# Minibinder variants against a SpoU-type RNA methyltransferase

A phenylalanine projecting from a target helix was the most distinctive residue of this site, surrounded by side chains from helices 2 and 3 of a 64-residue minibinder. The target was a tRNA/rRNA methyltransferase SpoU type domain-containing protein from Actinomycetota, and the sequence used may represent one domain of it. All structures and binding outcomes here were predicted by computer, not measured.

Target sequence: MADKISDPGNLGTILRSAEAAGASAVMLTSGTVDAFSPKVVRASAGAIFNIPVFESVTLEEVASLGFKTWGSSSHQLDKSVDFNAADLSGRVAIVLGNEAHGLSMNTKLDGWLTIQHAGRSESLNVAMAATLLCFEVKRQHNK

Starting binder: MSREEELEMYASEMLGRAAEYLARGRVADAFDHLVDYVANIDASDKEMRIFLVRNIQVFLKANQ

This is the structural model for those sequences.
Amino acid sequence: MADKISDPGNLGTILRSAEAAGASAVMLTSGTVDAFSPKVVRASAGAIFNIPVFESVTLEEVASLGFKTWGSSSHQLDKSVDFNAADLSGRVAIVLGNEAHGLSMNTKLDGWLTIQHAGRSESLNVAMAATLLCFEVKRQHNK
Amino acid sequence: MSREEELEMYASEMLGRAAEYLARGRVADAFDHLVDYVANIDASDKEMRIFLVRNIQVFLKANQ
């Protein structure tokens, strides 16, 4: 799930990564850039033709469909789990936040994931995080 | 021409050319055509873009 992703290049890369990792769909909140805009269509490199995309979806709607919702955090939270240690088997939805602000403080999720990195940068690019998390889900589902 | 007929006309034109590429084994050219066709639709016509993308998804599944 993409929550308020504003950059067409990031959304296009998220679509490519989700499709390549075998995700069943990409769901977008109403604040997210238009996935069907020319820039996103080109940036997805054809991935948009191979994966269902749903616009104007809320986190509540995703949870009501039976998905366990996992947010990506650039900070270690008391209740966050390293993405390699979390149980991502079954019906899971990875939630990616805005490039600058992340997920809102009031976001209600079933869990929080962290990606530990050795670099001194404050966070990974959201599309890079999406790639790592989507392929970790794929890795766990192939077990 | 109705809006529905216009939508179907664009989808038919787009898929007809893609099918020609596929019939000649030119898979990459078919995909480049599909991306370019959808991306070159008038930026204000989101309905047409969504319609074309959905038609492509159906087309690709039928050719698996």

Binder helix 2 lay against that phenylalanine, F49, and against target P38, V41 and R42. Helix 3 also met target F49 and reached across to target F36, D34 and E55. Every substitution was in the binder, and each mutant was compared with the reference, meaning the best design up to that point.

## 1. Q57L

Q57L reduced predicted binding. Binder Q57, on helix 3, had packed against target F49 and hydrogen-bonded to the backbone of target I48 and I51. The mutant could not be placed reliably, but a leucine side chain cannot form those bonds, which probably explained the loss. The starting design remained the reference.

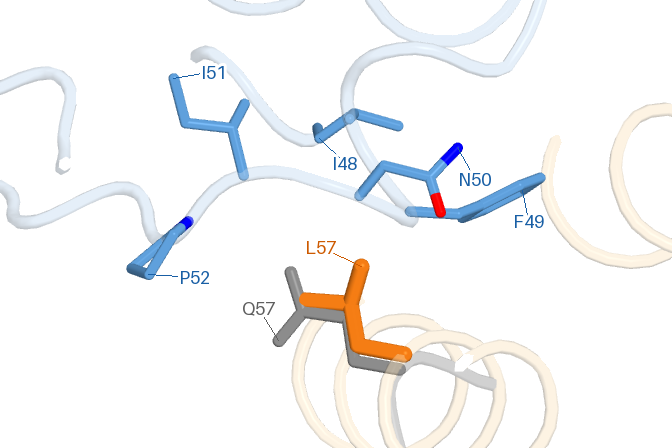
Q57L overlaid on the earlier design's pose near target I48, F49 and I51, with the old side chain gray, the new one orange and target residues blue. Dashes in these pictures mark polar contacts in a single prediction; a bond that most other predictions lack is treated as absent in the text.

## 2. L60N

With L60N, computed binding went down, and leucine was retained. Binder L60, on helix 3, had only grazed target F49 and N50, and the mutant had no dependable pose, so the contacts explained little. Asparagine is more polar and a poorer helix former, and either property may have mattered.

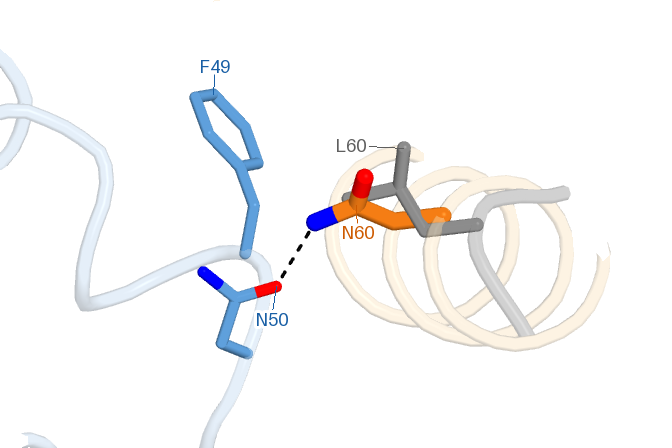
L60N beside target F49 and N50.

## 3. D36R + A39Y

The predicted effect of D36R + A39Y was negative, and neither was kept. On binder helix 2, D36 had formed a salt bridge with target R42, while A39 had rested against target P38 and R42. The new contacts were uncertain. Repulsion between arginines and crowding by the tyrosine were both plausible, but could not be separated.

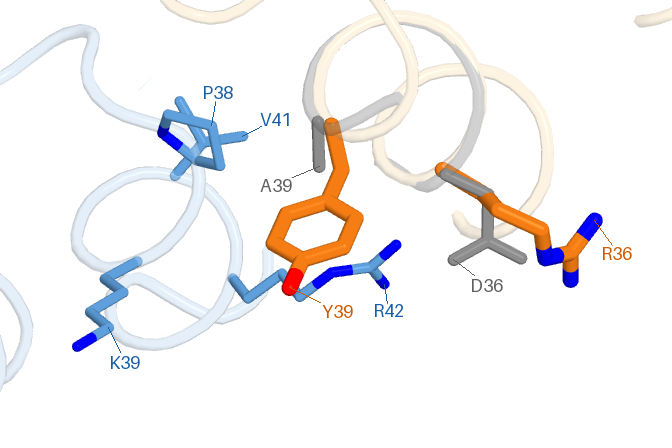
D36R + A39Y overlaid on the earlier design's pose near target P38, K39, V41 and R42.

## 4. K46E

K46E lowered computed binding and was dropped. Binder K46, on helix 3, had made salt bridges with target D34 and E55. No trustworthy arrangement emerged for the mutant, but reversing the charge beside these carboxylates likely turned attraction into repulsion.

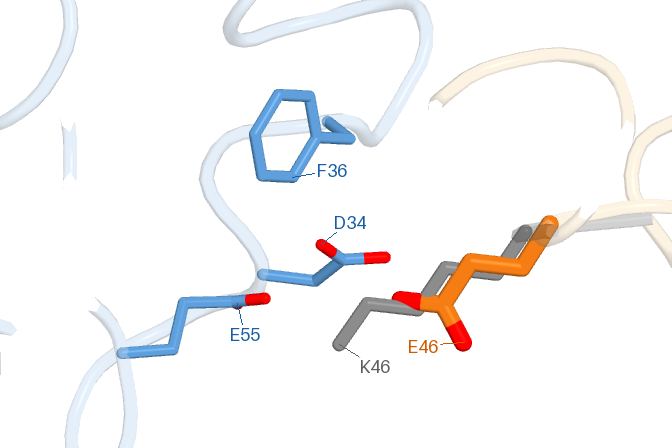
K46E with target D34, F36 and E55.

## 5. D36E + R49L

Predicted binding was reduced by D36E + R49L, so the reference stood. Binder D36 had paired with target R42, and binder R49 had lain against target F36 and P38. Glutamate preserved the charge at position 36, whereas leucine removed the charge, reach and hydrogen-bond donors at 49. The mutant's placement was unresolved, and this pair alone could not show which change was responsible.

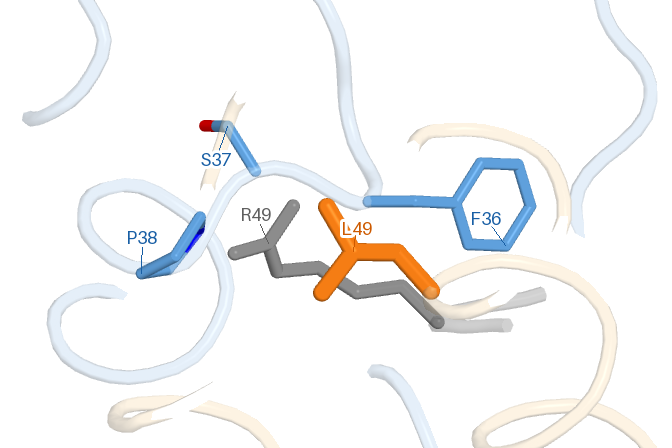
R49L near target F36, S37 and P38.

## 6. L34A + V53I

L34A + V53I had a negative predicted effect and was set aside. Binder L34 and V53 had both touched target F49, with V53 also meeting target F36. Alanine may have left a gap beside the ring, or isoleucine may have overfilled a snug space. With no reliable model of the mutant complex, both explanations stayed open.

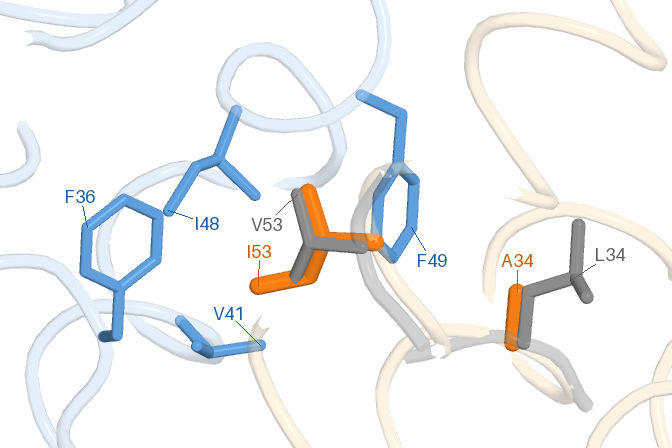
L34A + V53I among target F36, V41, I48 and F49.

## 7. I50Y

Computed binding fell with I50Y, which was not carried forward. Binder I50, on helix 3, had leaned on target F36. Aromatic rings can pack well together, but this mutant found no convincing pose, suggesting that tyrosine was too bulky for the space.

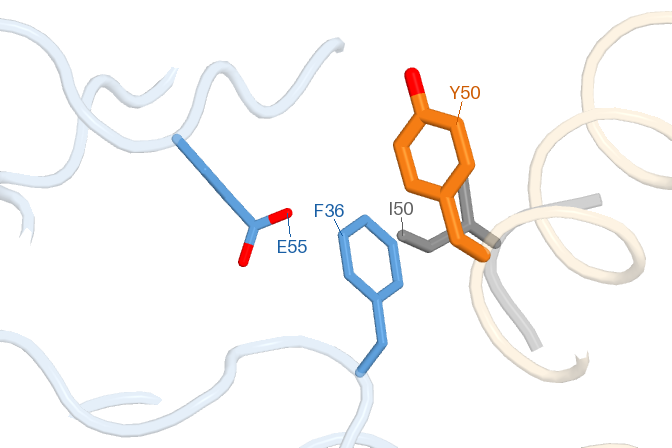
I50Y near target F36 and E55.

## 8. F31Y

F31Y improved predicted binding and became the reference. Binder F31, on helix 2, had made only glancing contact with target G46 and N50, whereas the tyrosine hydrogen-bonded to target N50. The added hydroxyl probably helped by reaching a polar partner while preserving the shape of the ring.

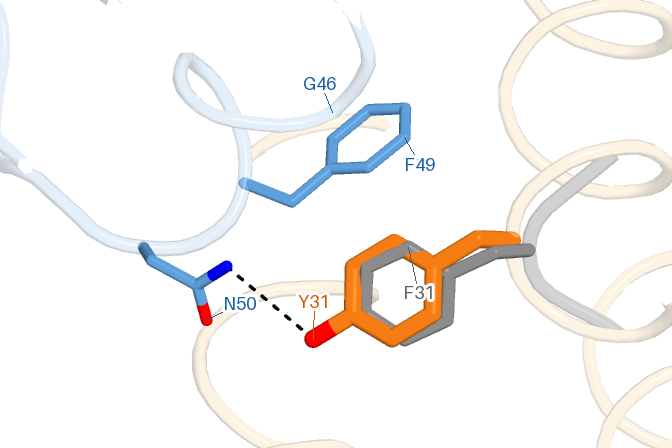
F31Y beside target G46, F49 and N50.

## 9. V35D

V35D sent computed binding sharply down, and valine stayed. Binder V35, on helix 2, had packed against target R42 and F49. Aspartate might seem a good partner for the arginine, but no credible pose supported that pairing. The likely cost was that of pressing a charged group against an aromatic face and away from water.

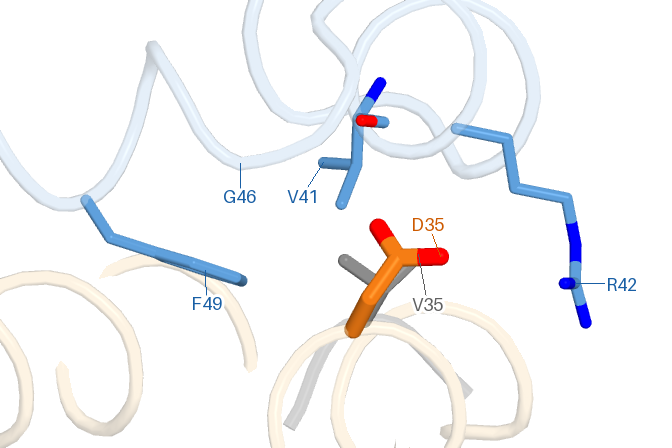
V35D among target V41, R42, G46 and F49.

## 10. V38S

The predicted effect of V38S was strongly negative, leaving the reference as it was. Binder V38, on helix 2, had sat against target V41 and F49 in a nonpolar contact. The mutant's geometry was uncertain, but the smaller, polar serine presumably covered this hydrophobic patch poorly.

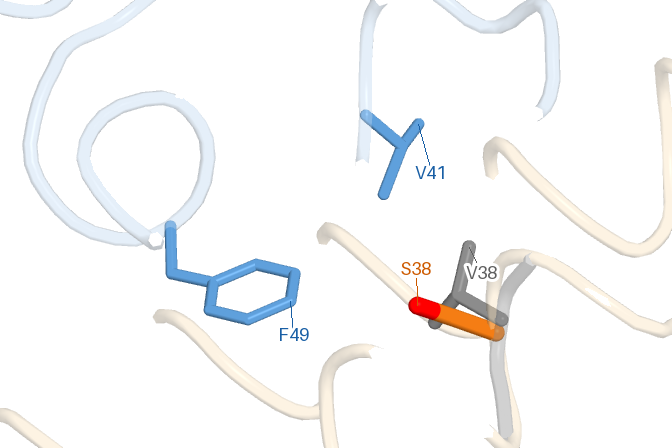
V38S with target V41 and F49.

## 11. I56W

I56W left predicted binding about unchanged and was not adopted. Like the isoleucine on helix 3, tryptophan contacted target F49. Binder Y31 gained packing against target G46, F49 and N50, while binder V35 lost its contact with target F49. The position seemed to have room for a large ring, with gains and losses perhaps cancelling.

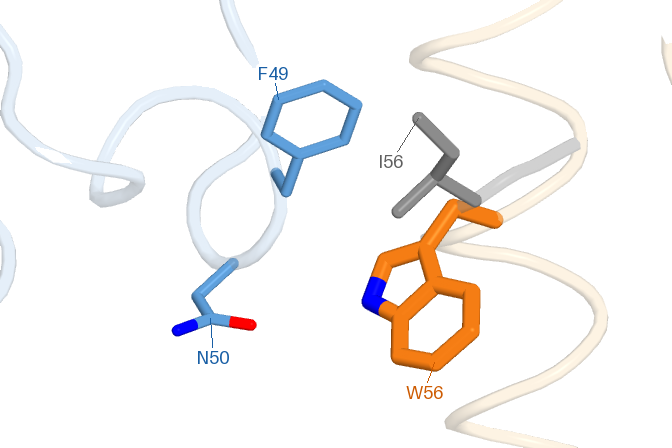
I56W beside target F49 and N50.

## 12. R49V + Q57L

Predicted binding was greatly reduced by R49V + Q57L, and both were discarded. In the reference, binder R49 hydrogen-bonded to the backbone of target F36 and touched target P38. Binder Q57 bonded to the backbone of target I48 and I51 and touched target F49.

Neither replacement could supply those bonds, and the complex could not be modelled with confidence. The drop exceeded that of Q57L alone, suggesting an added cost from R49V, although the reference had changed in between.

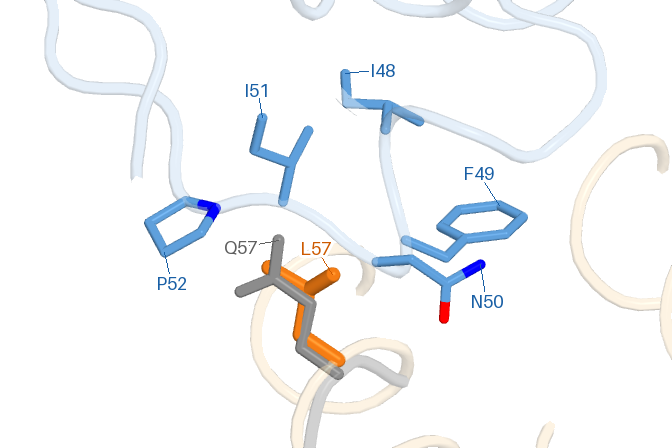
Q57L overlaid on the earlier design's pose beside target I48 through P52.

## 13. L60S

L60S brought computed binding down steeply and was rejected. The marginal contacts of binder L60 with target F49 and N50 did not explain so large a loss, and the mutant had no well-defined pose. Together with L60N, the result suggested that leucine supported the end of helix 3 or the binder's own packing in a way that small polar residues could not.

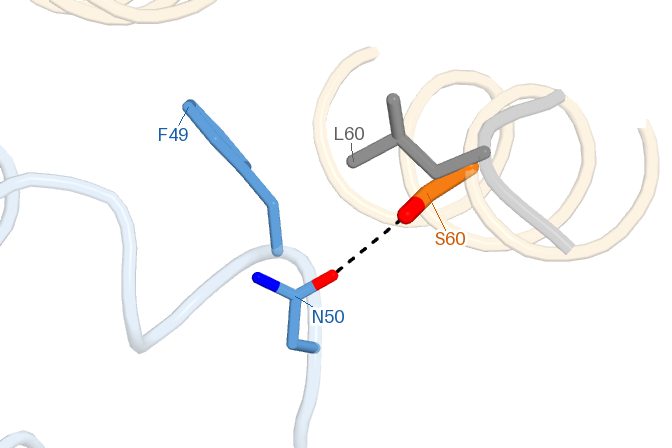
L60S near target F49 and N50.

## 14. I50V

Computed binding went up with I50V, which joined F31Y in the reference. Valine kept the contact that isoleucine had made with target F36, and binder Y31 gained packing against target F49. Given the loss with tyrosine at position 50, a compact hydrophobic side chain may have let the binder settle more comfortably onto the target.

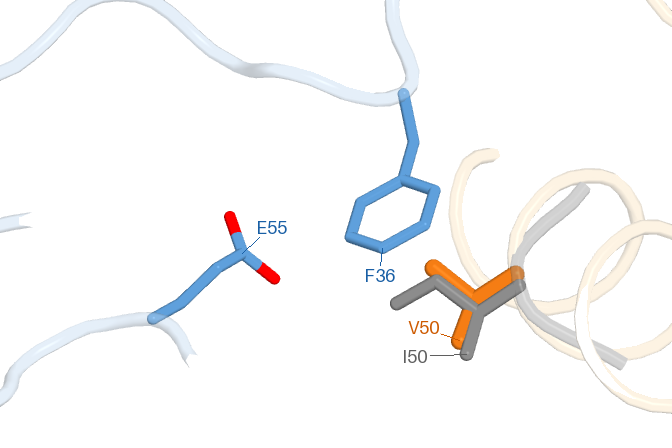
I50V with target F36 and E55.

## 15. N40G + A43E

N40G + A43E had a positive predicted effect, and both entered the reference. Binder N40, on helix 2, had hydrogen-bonded to target R42, while glycine made no lasting target contact. Neither alanine nor glutamate at loop position 43 touched the target consistently, and binder R49 lost its packing against target F36.

These contacts did not account for the gain. Glycine may have eased the turn out of the helix, or glutamate may have improved longer-range electrostatics, but neither was tested alone.

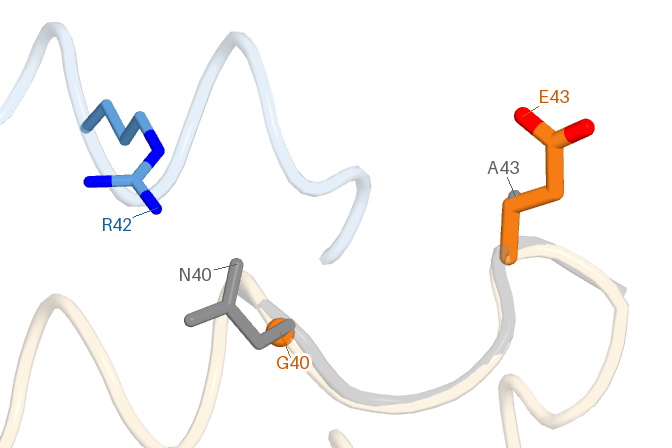
N40G + A43E with target R42.

## 16. D36E

Predicted binding was essentially unchanged by D36E, so aspartate remained. Glutamate preserved the salt bridge to target R42, implying that charge mattered more than length here. This also pointed to R49L as the likelier cause of the loss in mutant 5, though the background differed.

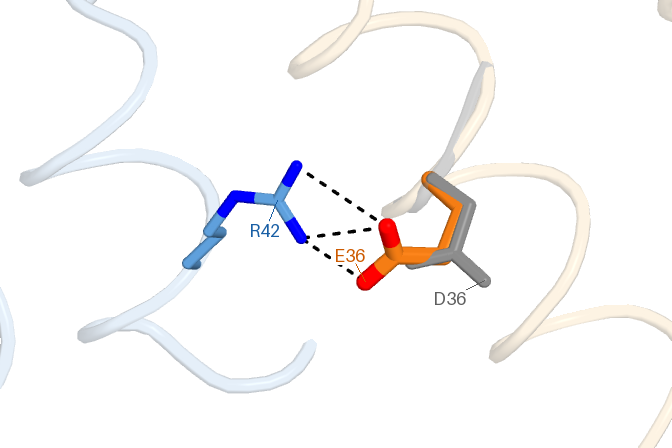
D36E beside target R42.

## 17. M1P + I56A

M1P + I56A had a roughly neutral predicted effect and was not retained. Binder position 1 had no persistent target contact as either residue, and alanine at 56 still touched target F49. Binder Y31 traded packing against target F49 for target N50, and binder V35 picked up target V41. Alongside I56W, this suggested that size mattered little at position 56.

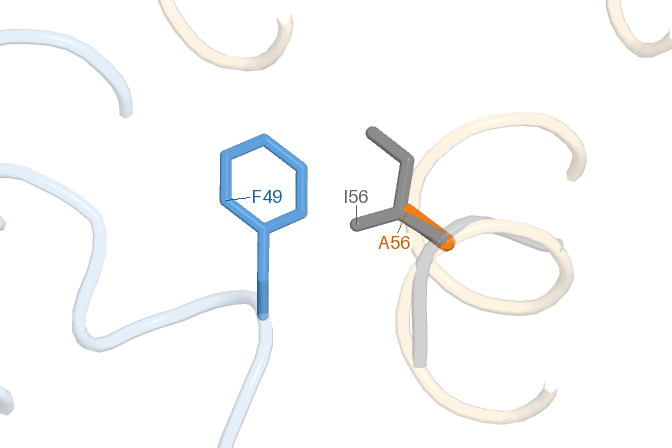
I56A next to target F49.

## 18. Y31W

With Y31W, predicted binding was reduced, and tyrosine was kept. Tryptophan still lay against target G46 and F49, but its hydrogen bond went to the backbone of target A45 instead of to target N50. Binder V53 also gained contact with target I48. Since tyrosine outperformed both phenylalanine and tryptophan, its bond to target N50 probably counted for more than extra ring surface.

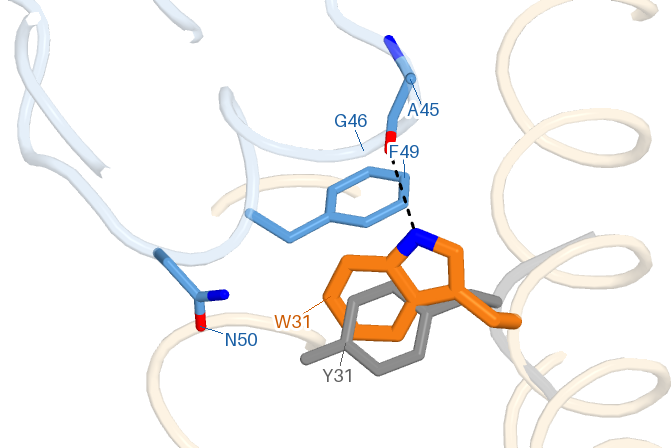
Y31W among target A45, G46, F49 and N50.

## 19. S2N + A28D

Computed binding stayed about level with S2N + A28D, and neither was taken forward. Binder position 2, in the N-terminal loop, and position 28, on helix 2, made no sustained target contact before or after, consistent with the neutral result.

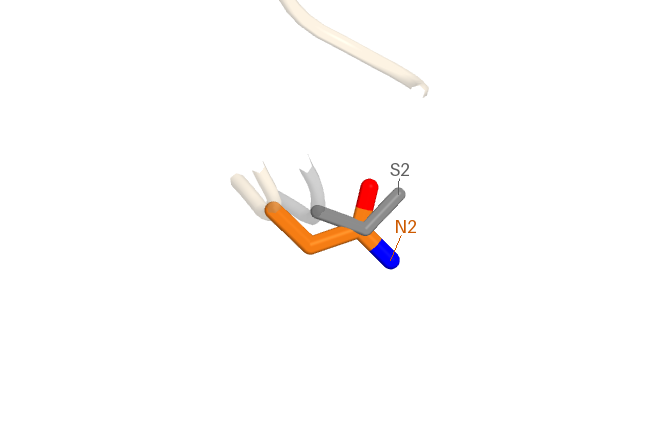
S2N, with no target residue near enough to be drawn.

## The final design and what the predictions favored

The best design overall was mutant 15, carrying F31Y + N40G + A43E + I50V. Its predicted binding was greatly improved over the start, and its interface was modelled with confidence.

Final binder: MSREEELEMYASEMLGRAAEYLARGRVADAYDHLVDYVAGIDESDKEMRVFLVRNIQVFLKANQ

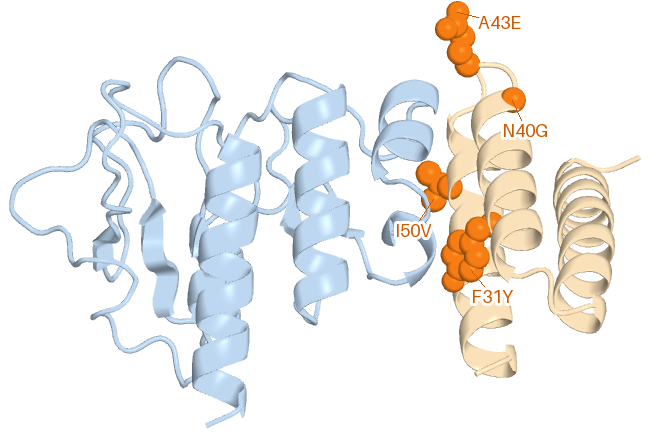
The whole final complex, with the target pale blue, the binder pale orange and the side chains that differ from the start as orange spheres.

The predictions favored a nonpolar surround for target F49, built from binder L34, V35, V38, V53 and I56. The evidence was clearest for V35 and V38, since L34 and V53 were changed only together and position 56 accepted both alanine and tryptophan. Beside target F36, a compact valine was preferred at binder position 50. Leucine was favored at 60 despite its slight contact.

Around that patch, the predictions favored matched polar partners: binder Y31 for target N50, Q57 for the backbone of target I48 and I51, either acid at 36 for target R42, and K46 for target D34 and E55. Binder R49 appeared worth keeping, with a final salt bridge to target D34 and a hydrogen bond to the backbone of target F36, though it was never changed alone. Binder G40 and E43 were supported only as a pair.

The changes to avoid, by these predictions, were small polar or charged residues at binder positions 35, 38 and 60, charge reversal at 46, leucine at 57, tyrosine at 50 and tryptophan at 31. Arginine at 36 combined with tyrosine at 39 was also disfavored, as was alanine at 34 combined with isoleucine at 53.